The target was the UPF0102 protein GX928_00200 from an Oscillospiraceae bacterium.

Target sequence: MSVGKLGEKAACRYLKKCGYSIVEKNYATRFGEVDIIAIYGDFIVFVEVKTRSLNPMTSALSSVDEYKQDRIRKTAMSYLKIKESDKQPRFDVIEVLYDNRKYKVKEHIVNAF

Starting minibinder: VSERVRELVERARRNPNSPALYEEASDALYEAFEQNATAEGFREIMRLRRELRAIRRRAEAAR

Predicted starting complex, target first:
Amino acid sequence: MSVGKLGEKAACRYLKKCGYSIVEKNYATRFGEVDIIAIYGDFIVFVEVKTRSLNPMTSALSSVDEYKQDRIRKTAMSYLKIKESDKQPRFDVIEVLYDNRKYKVKEHIVNAF
Amino acid sequence: VSERVRELVERARRNPNSPALYEEASDALYEAFEQNATAEGFREIMRLRRELRAIRRRAEAAR
Repeated sequence: MSVGKLGEKAACRYLKKCGYSIVEKNYATRFGEVDIIAIYGDFIVFVEVKTRSLNPMTSALSSVDEYKQDRIRKTAMSYLKIKESDKQPRFDVIEVLYDNRKYKVKEHIVNAF
Repeated sequence: VSERVRELVERARRNPNSPALYEEASDALYEAFEQNATAEGFREIMRLRRELRAIRRRAEAAR
């Protein structure tokens, strides 16, 4: 299982512990893909997972670039149309750090974009 | 979002029992979405979508 997949599993465990209900993983359309889709109250939350080594030379949080943001938004809109959802969309980023095959959520940025 | 899209949503709001006006506004909104490249445009599109769906729900509840 890849580093990215293990990071996504860690993010899912974190979200479940926080009371989110996971409804999709690795949802893809012709526009792009979304790592995790979850429900939290009146929100439908589209999550991008960024997995990085615990020991970087600098520990600055990477933003999701504009191109990736646009692809995620388009994928989200397609999902909302198909599901006919009235929930408020929210776009989050979760940063997962790994060291020696251990994966831990470092940060959850709500409304990241 | 073009003024045309806003006007179509407004017409649907004023005529909530017209499926044709709802469909026209909805189609125009999804076309605008596919061509949008900005976060600001996306936020406006999502607001207008929420309005259209509220109009639909009210019309369905009135039956």

All structures and binding outcomes here are computed predictions, with no experiments behind them.

The first variant carried R49Y in the binder's third helix. Arg49 had no assignable partners, because the starting design had no reliably modelled position on the target. The swap seemed to diminish predicted affinity. The tyrosine variant could not be placed reliably either, and the start remained the working design.

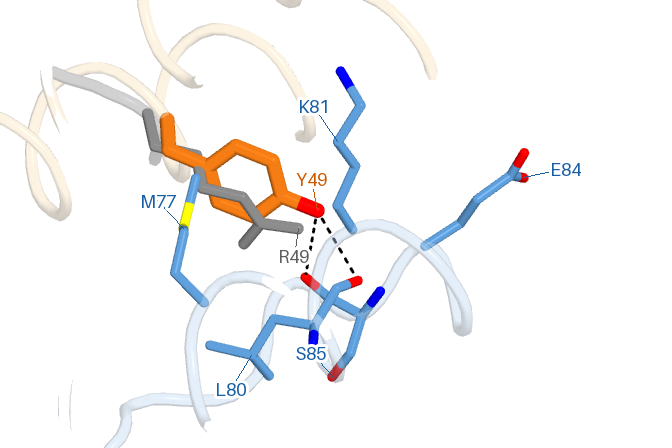
R49Y is shown with the old side chain in gray, the new one in orange, and target residues Met77, Leu80, Lys81, Glu84 and Ser85 in blue. Throughout, dashed lines are the polar contacts of just the one model drawn; only those that persist from model to model count as bonds in the text.

R49D reversed the charge at the same position. The substitution reduced predicted affinity for the target. The binder's placement stayed uncertain, so no contact explained the loss.

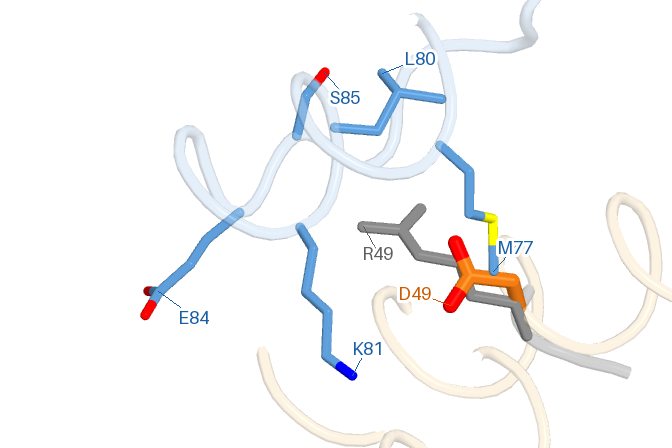
R49D is shown with target Met77, Leu80, Lys81, Glu84 and Ser85.

R57F replaced an arginine late in the third helix, also without defined partners, with an aromatic ring. It weakened modelled binding, and no dependable interface formed.

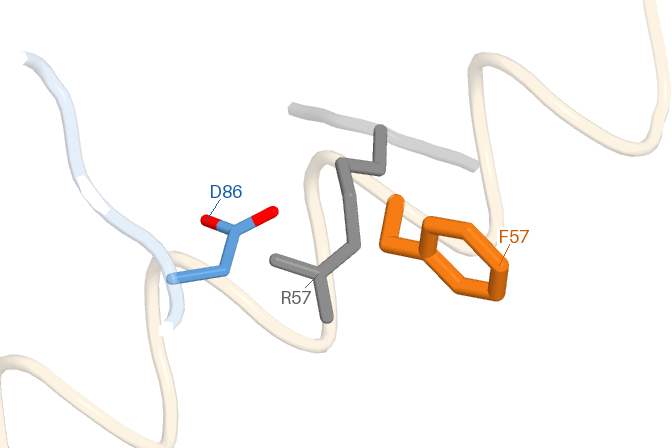
R57F is shown with target Asp86.

Y30N exchanged a tyrosine in the binder's second helix for a small polar amide. Judged against the working design, it conferred diminished predicted binding. There were no trustworthy contacts to interpret, although asparagine's poor fit to helices may have contributed.

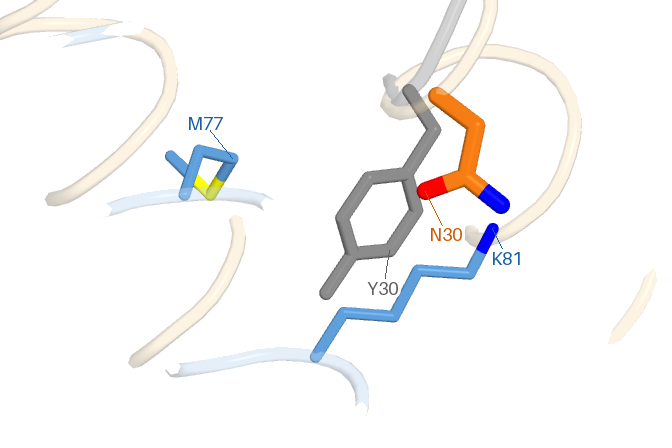
Y30N is shown with target Met77 and Lys81.

F33K put a flexible, positive side chain in place of a hydrophobic ring on the second helix. The computed binding outcome, relative to the working design, was a loss. The docking remained unresolved, leaving the cause open.

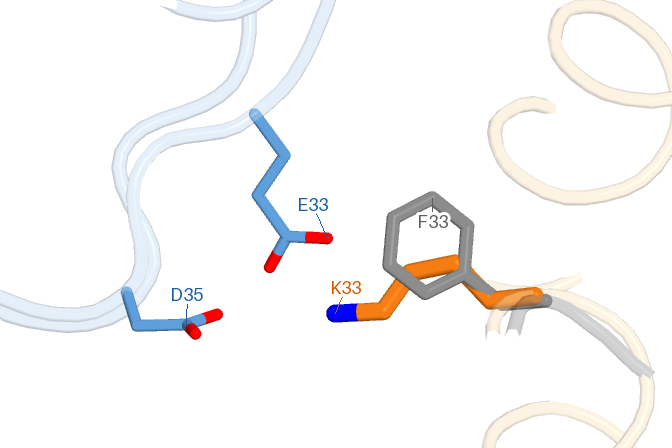
F33K is shown with target Glu33 and Asp35, with the old binder laid onto the new pose.

R49F introduced a ring without tyrosine's hydroxyl into the third helix. It appeared to lower predicted affinity, and again the binder found no convincing place on the target.

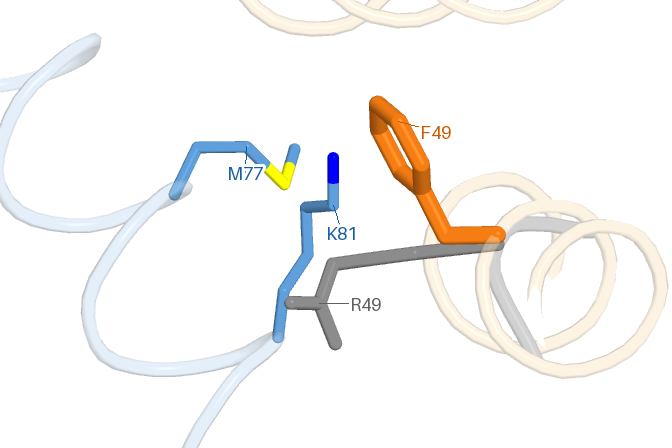
R49F is shown with target Met77 and Lys81, with the old binder laid onto the new pose.

R49M kept a long, flexible side chain at that position but removed its charge. The substitution reduced expected affinity, with the complex still uncertain. Aromatic, acidic and aliphatic replacements for Arg49 had all fared worse in the starting background.

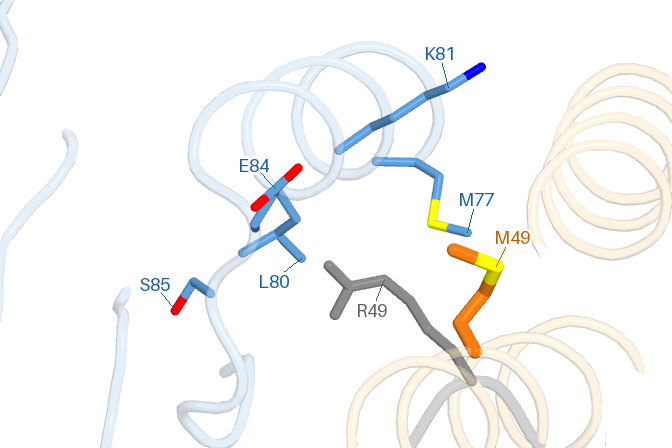
R49M is shown with target Met77, Leu80, Lys81, Glu84 and Ser85.

R57S shortened the binder's Arg57 to a small, neutral side chain. It was predicted to weaken binding. Both swaps here removed a positive charge, which may have mattered, but neither gave a structure firm enough to show why.

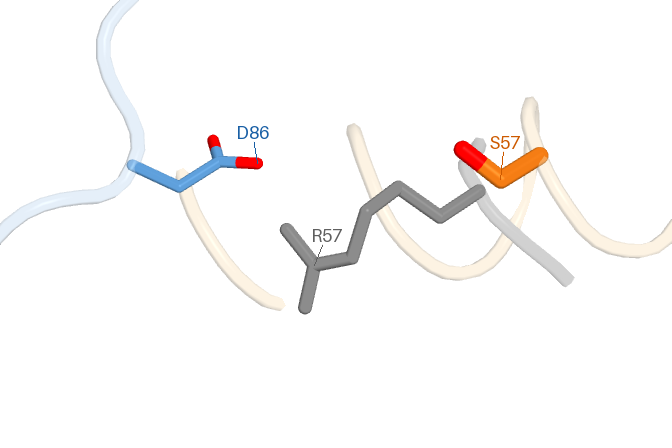
R57S is shown with target Asp86.

F42E/R56N changed two third-helix residues, turning a hydrophobic ring into an acid and an arginine into an amide. Against the working design, still the starting sequence, the pair conferred poorer computed binding. No reliable contacts emerged, and the effects of the two swaps could not be separated.

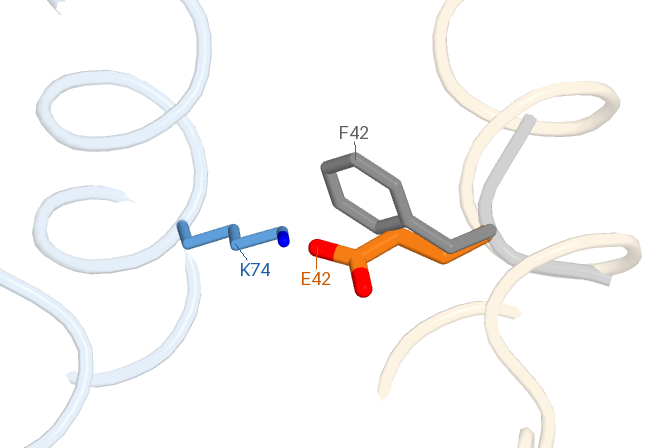
F42E is shown with target Lys74, with the old binder laid onto the new pose.

Y30M/A37P placed methionine in the second helix and proline in the loop that followed, where neither old residue had established partners. The predicted binding outcome was a gain, and this became the working design. The binder now had a well-defined position. Its Met30 lay against target Met77 and Lys81, while Pro37 rested on target Asp70 and Lys74 and made a backbone hydrogen bond to target Arg73. Flexible methionine may have fitted the target helix better than tyrosine or the shorter, polar asparagine, and proline may have steadied the loop, but neither swap was tested alone.

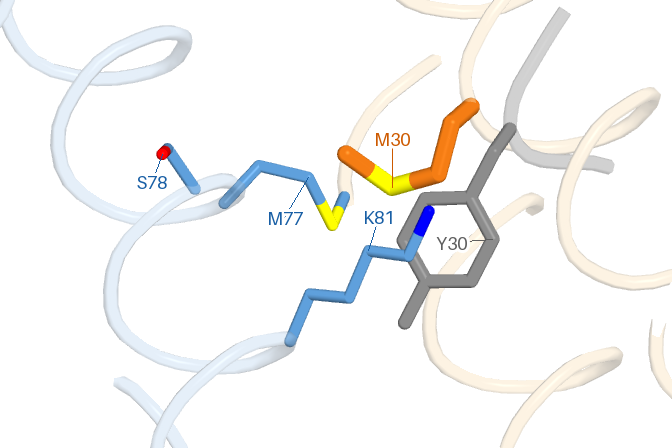
Y30M is shown with target Met77, Ser78 and Lys81.

D27Q/P37Q replaced the second helix's Asp27, which formed a salt bridge with target Lys81, and the loop proline beside target Asp70, Arg73 and Lys74. The pair seemed to diminish modelled affinity. The binder's position became uncertain again, which could reflect the lost charge pair, a looser loop, or both.

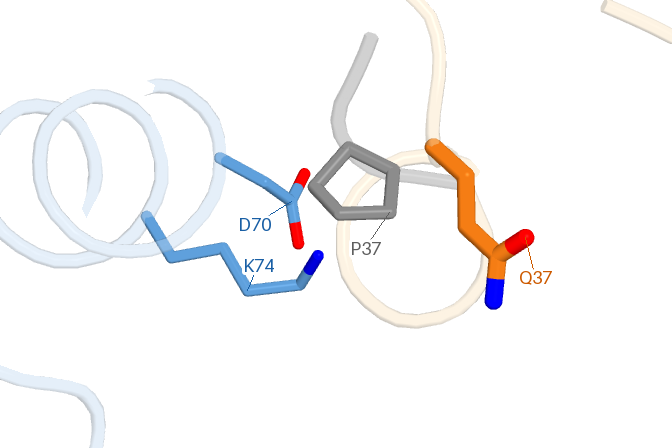
P37Q is shown with target Asp70 and Lys74.

F33R replaced the binder ring that lay across target Arg73, Lys74 and Met77. The substitution greatly reduced predicted affinity, and no dependable docking remained. Phenylalanine had probably covered the methionine and the hydrocarbon stems of the two basic residues, whereas arginine would bring a like charge close to their tips.

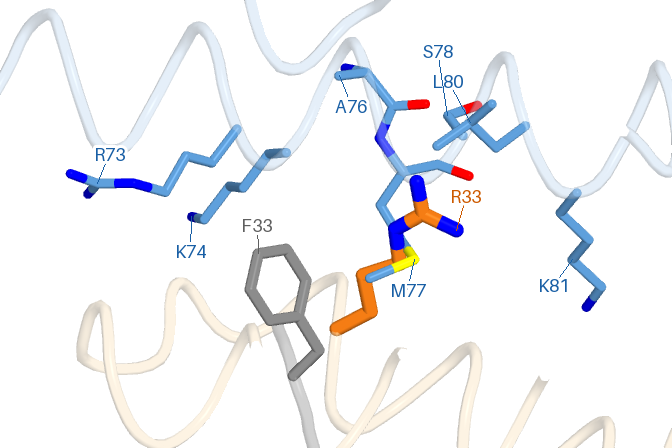
F33R is laid onto the earlier design's pose, with target residues including Arg73, Lys74 and Met77.

M30Q/F42L altered binder Met30, which touched target Met77 and Lys81, and binder Phe42, which sat among target Arg73, Ala76, Met77, Pro89 and Phe91. It sharply weakened computed binding. The complex could no longer be modelled with confidence. Glutamine added polarity and leucine offered less surface than the ring, so either could have eroded the hydrophobic contact around target Met77.

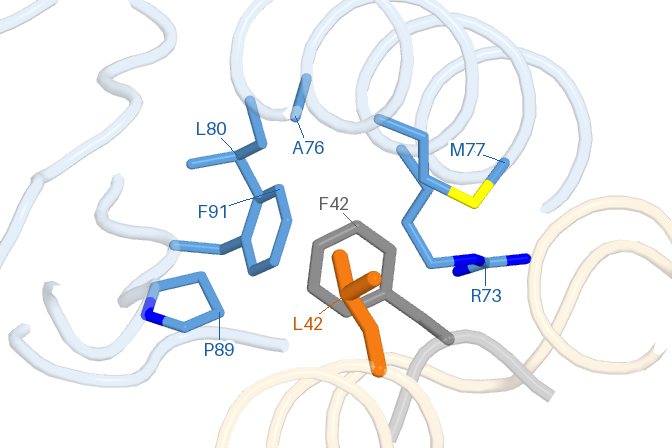
F42L is shown with target Arg73, Ala76, Met77, Leu80, Pro89 and Phe91.

P37W put tryptophan in the binder's loop, where proline met target Asp70, Arg73 and Lys74. Judged against the working design, it conferred much poorer predicted binding. The new residue had no reliable contacts. Together with the earlier glutamine variant, this suggested that proline's compact shape or backbone restraint mattered more than added surface.

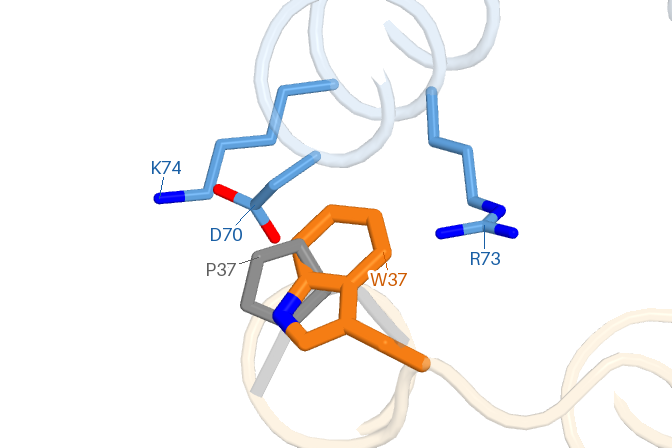
P37W is shown with target Asp70, Arg73 and Lys74.

F33K was tried again, now in a design where Phe33 contacted target Arg73, Lys74 and Met77. The modelled binding outcome was a large loss, and the binder's placement became unclear. As with arginine, the likely cause was the exchange of a hydrophobic contact for a positive charge beside an already basic patch.

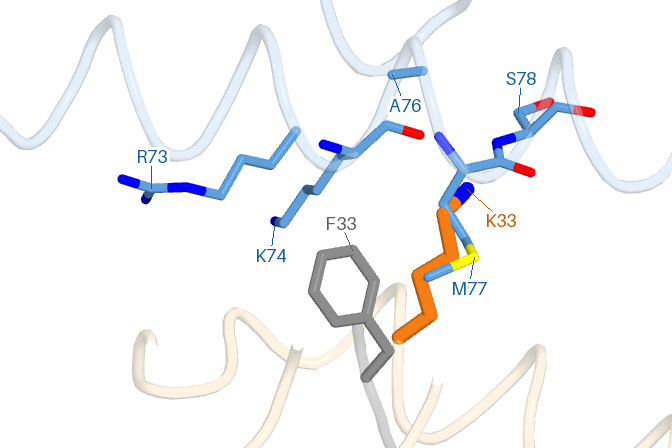
F33K is laid onto the earlier design's pose, with target Arg73, Lys74, Ala76, Met77 and Ser78.

R49Y was also repeated, with binder Arg49 now only grazing target Met77, Leu80 and Lys81. It seemed to enhance predicted affinity greatly, and it joined Y30M/A37P in the working design. Tyr49 lay against target Lys81, plausibly replacing charge repulsion with a ring that could cover the lysine's stem. Elsewhere, binder Met30 reached target Phe31, binder Glu34 formed a salt bridge with target Arg30, and binder Arg50 hydrogen-bonded to the backbone of target Ser85. Contacts from binder Met30 to target Lys81 and from binder Met46 to target Pro89 were lost. The same swap had hurt the starting design, so its benefit apparently depended on the interface established with Y30M/A37P.

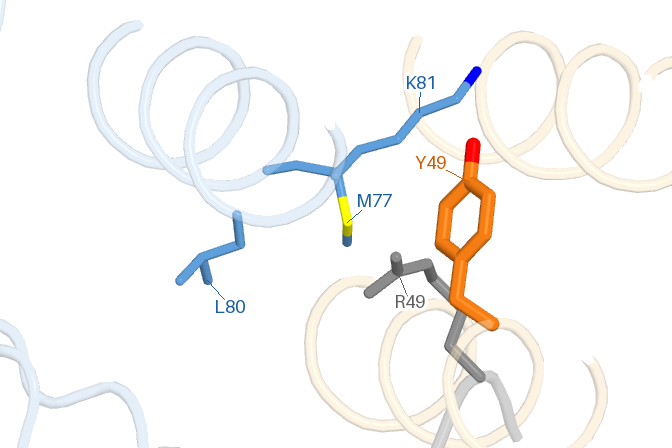
R49Y is shown with target Met77, Leu80 and Lys81.

M46A trimmed a third-helix methionine that pressed against target Met77 and Leu80. The substitution enhanced computed affinity and was carried forward. Ala46 made only marginal contact with target Met77. Hydrogen bonds to the target backbone also disappeared, from binder Arg50 to Ser85 and Lys87 and from binder Arg53 to Glu84. The contacts therefore did not explain the gain, though alanine may have relieved crowding or stabilized the helix.

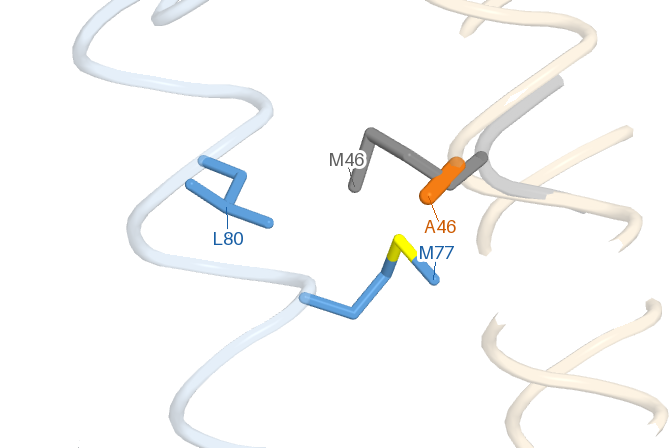
M46A is shown with target Met77 and Leu80.

E34W replaced the second-helix glutamate that formed a salt bridge with target Arg30 and touched target Phe31. It severely weakened predicted binding and was not kept. Trp34 contacted target Phe31 and Lys74, but the salt bridge was gone. Binder Met30 also lost target Phe31 and Ser78, and binder Tyr49 lost target Met77. A new hydrogen bond from binder Arg50 to target Gln88 and a salt bridge from binder Arg53 to target Glu84 did not compensate. Besides removing a charge pair, the bulky ring probably disturbed the central packing.

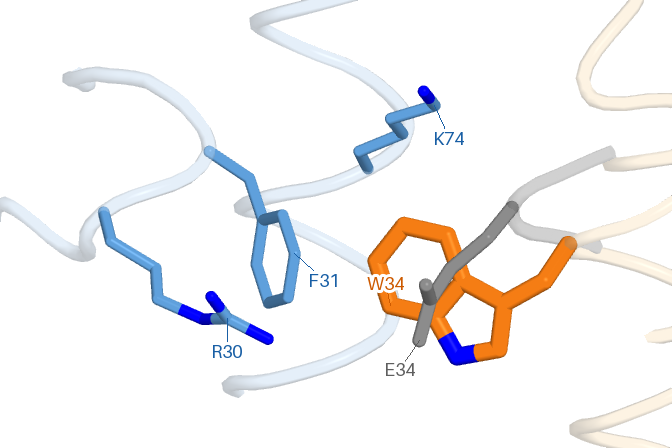
E34W is shown with target Arg30, Phe31 and Lys74.

The best design overall carried Y30M/A37P/M46A/R49Y. It had a confidently modelled interface and far better predicted binding than the start.

Final sequence: VSERVRELVERARRNPNSPALYEEASDALMEAFEQNPTAEGFREIARLYRELRAIRRRAEAAR

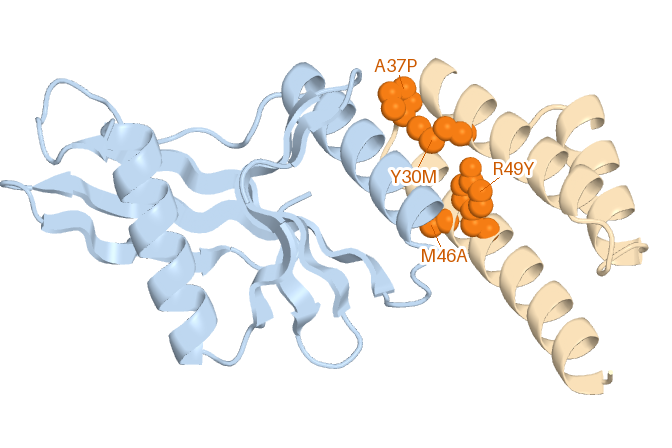
The final complex is shown with the target in pale blue, the binder in pale orange, and side chains that differ from the start as orange spheres.

The predictions favored a binder that surrounded the target's helical Met77 with hydrophobic side chains, here Met30, Phe33, Phe42, Ile45 and Tyr49. In the final model, flexible Met30 also touched target Phe31, Ser78 and Lys81. The binder's Phe33 ring covered target Arg73 and Lys74, its Tyr49 lay against target Lys81, and its Phe42 extended to target Ala76, Leu80, Pro89 and Phe91. Proline was favored at binder position 37 and a small alanine at 46. Support for Ile45 came from the structure alone, and Met30 and Phe42 were tested only in paired swaps.

Around this core, the models favored complementary charges. Acidic binder residues Asp27 and Glu34 paired with target Lys81 and Arg30, respectively. Along the target's acidic loop, binder Arg56 paired with Glu84, while binder Arg53 and Arg57 paired with Asp86, which binder Arg50 also touched. The predictions most clearly disfavored a positive charge at binder position 33 and tryptophan at 34 or 37. With less certainty, they also argued against polar amides at 30, a smaller or charged residue at 42, and removal of the flanking charges. Tyrosine at 49 was favored only once Y30M/A37P was present, so a swap rejected before the binder had a defined position could merit another test afterward.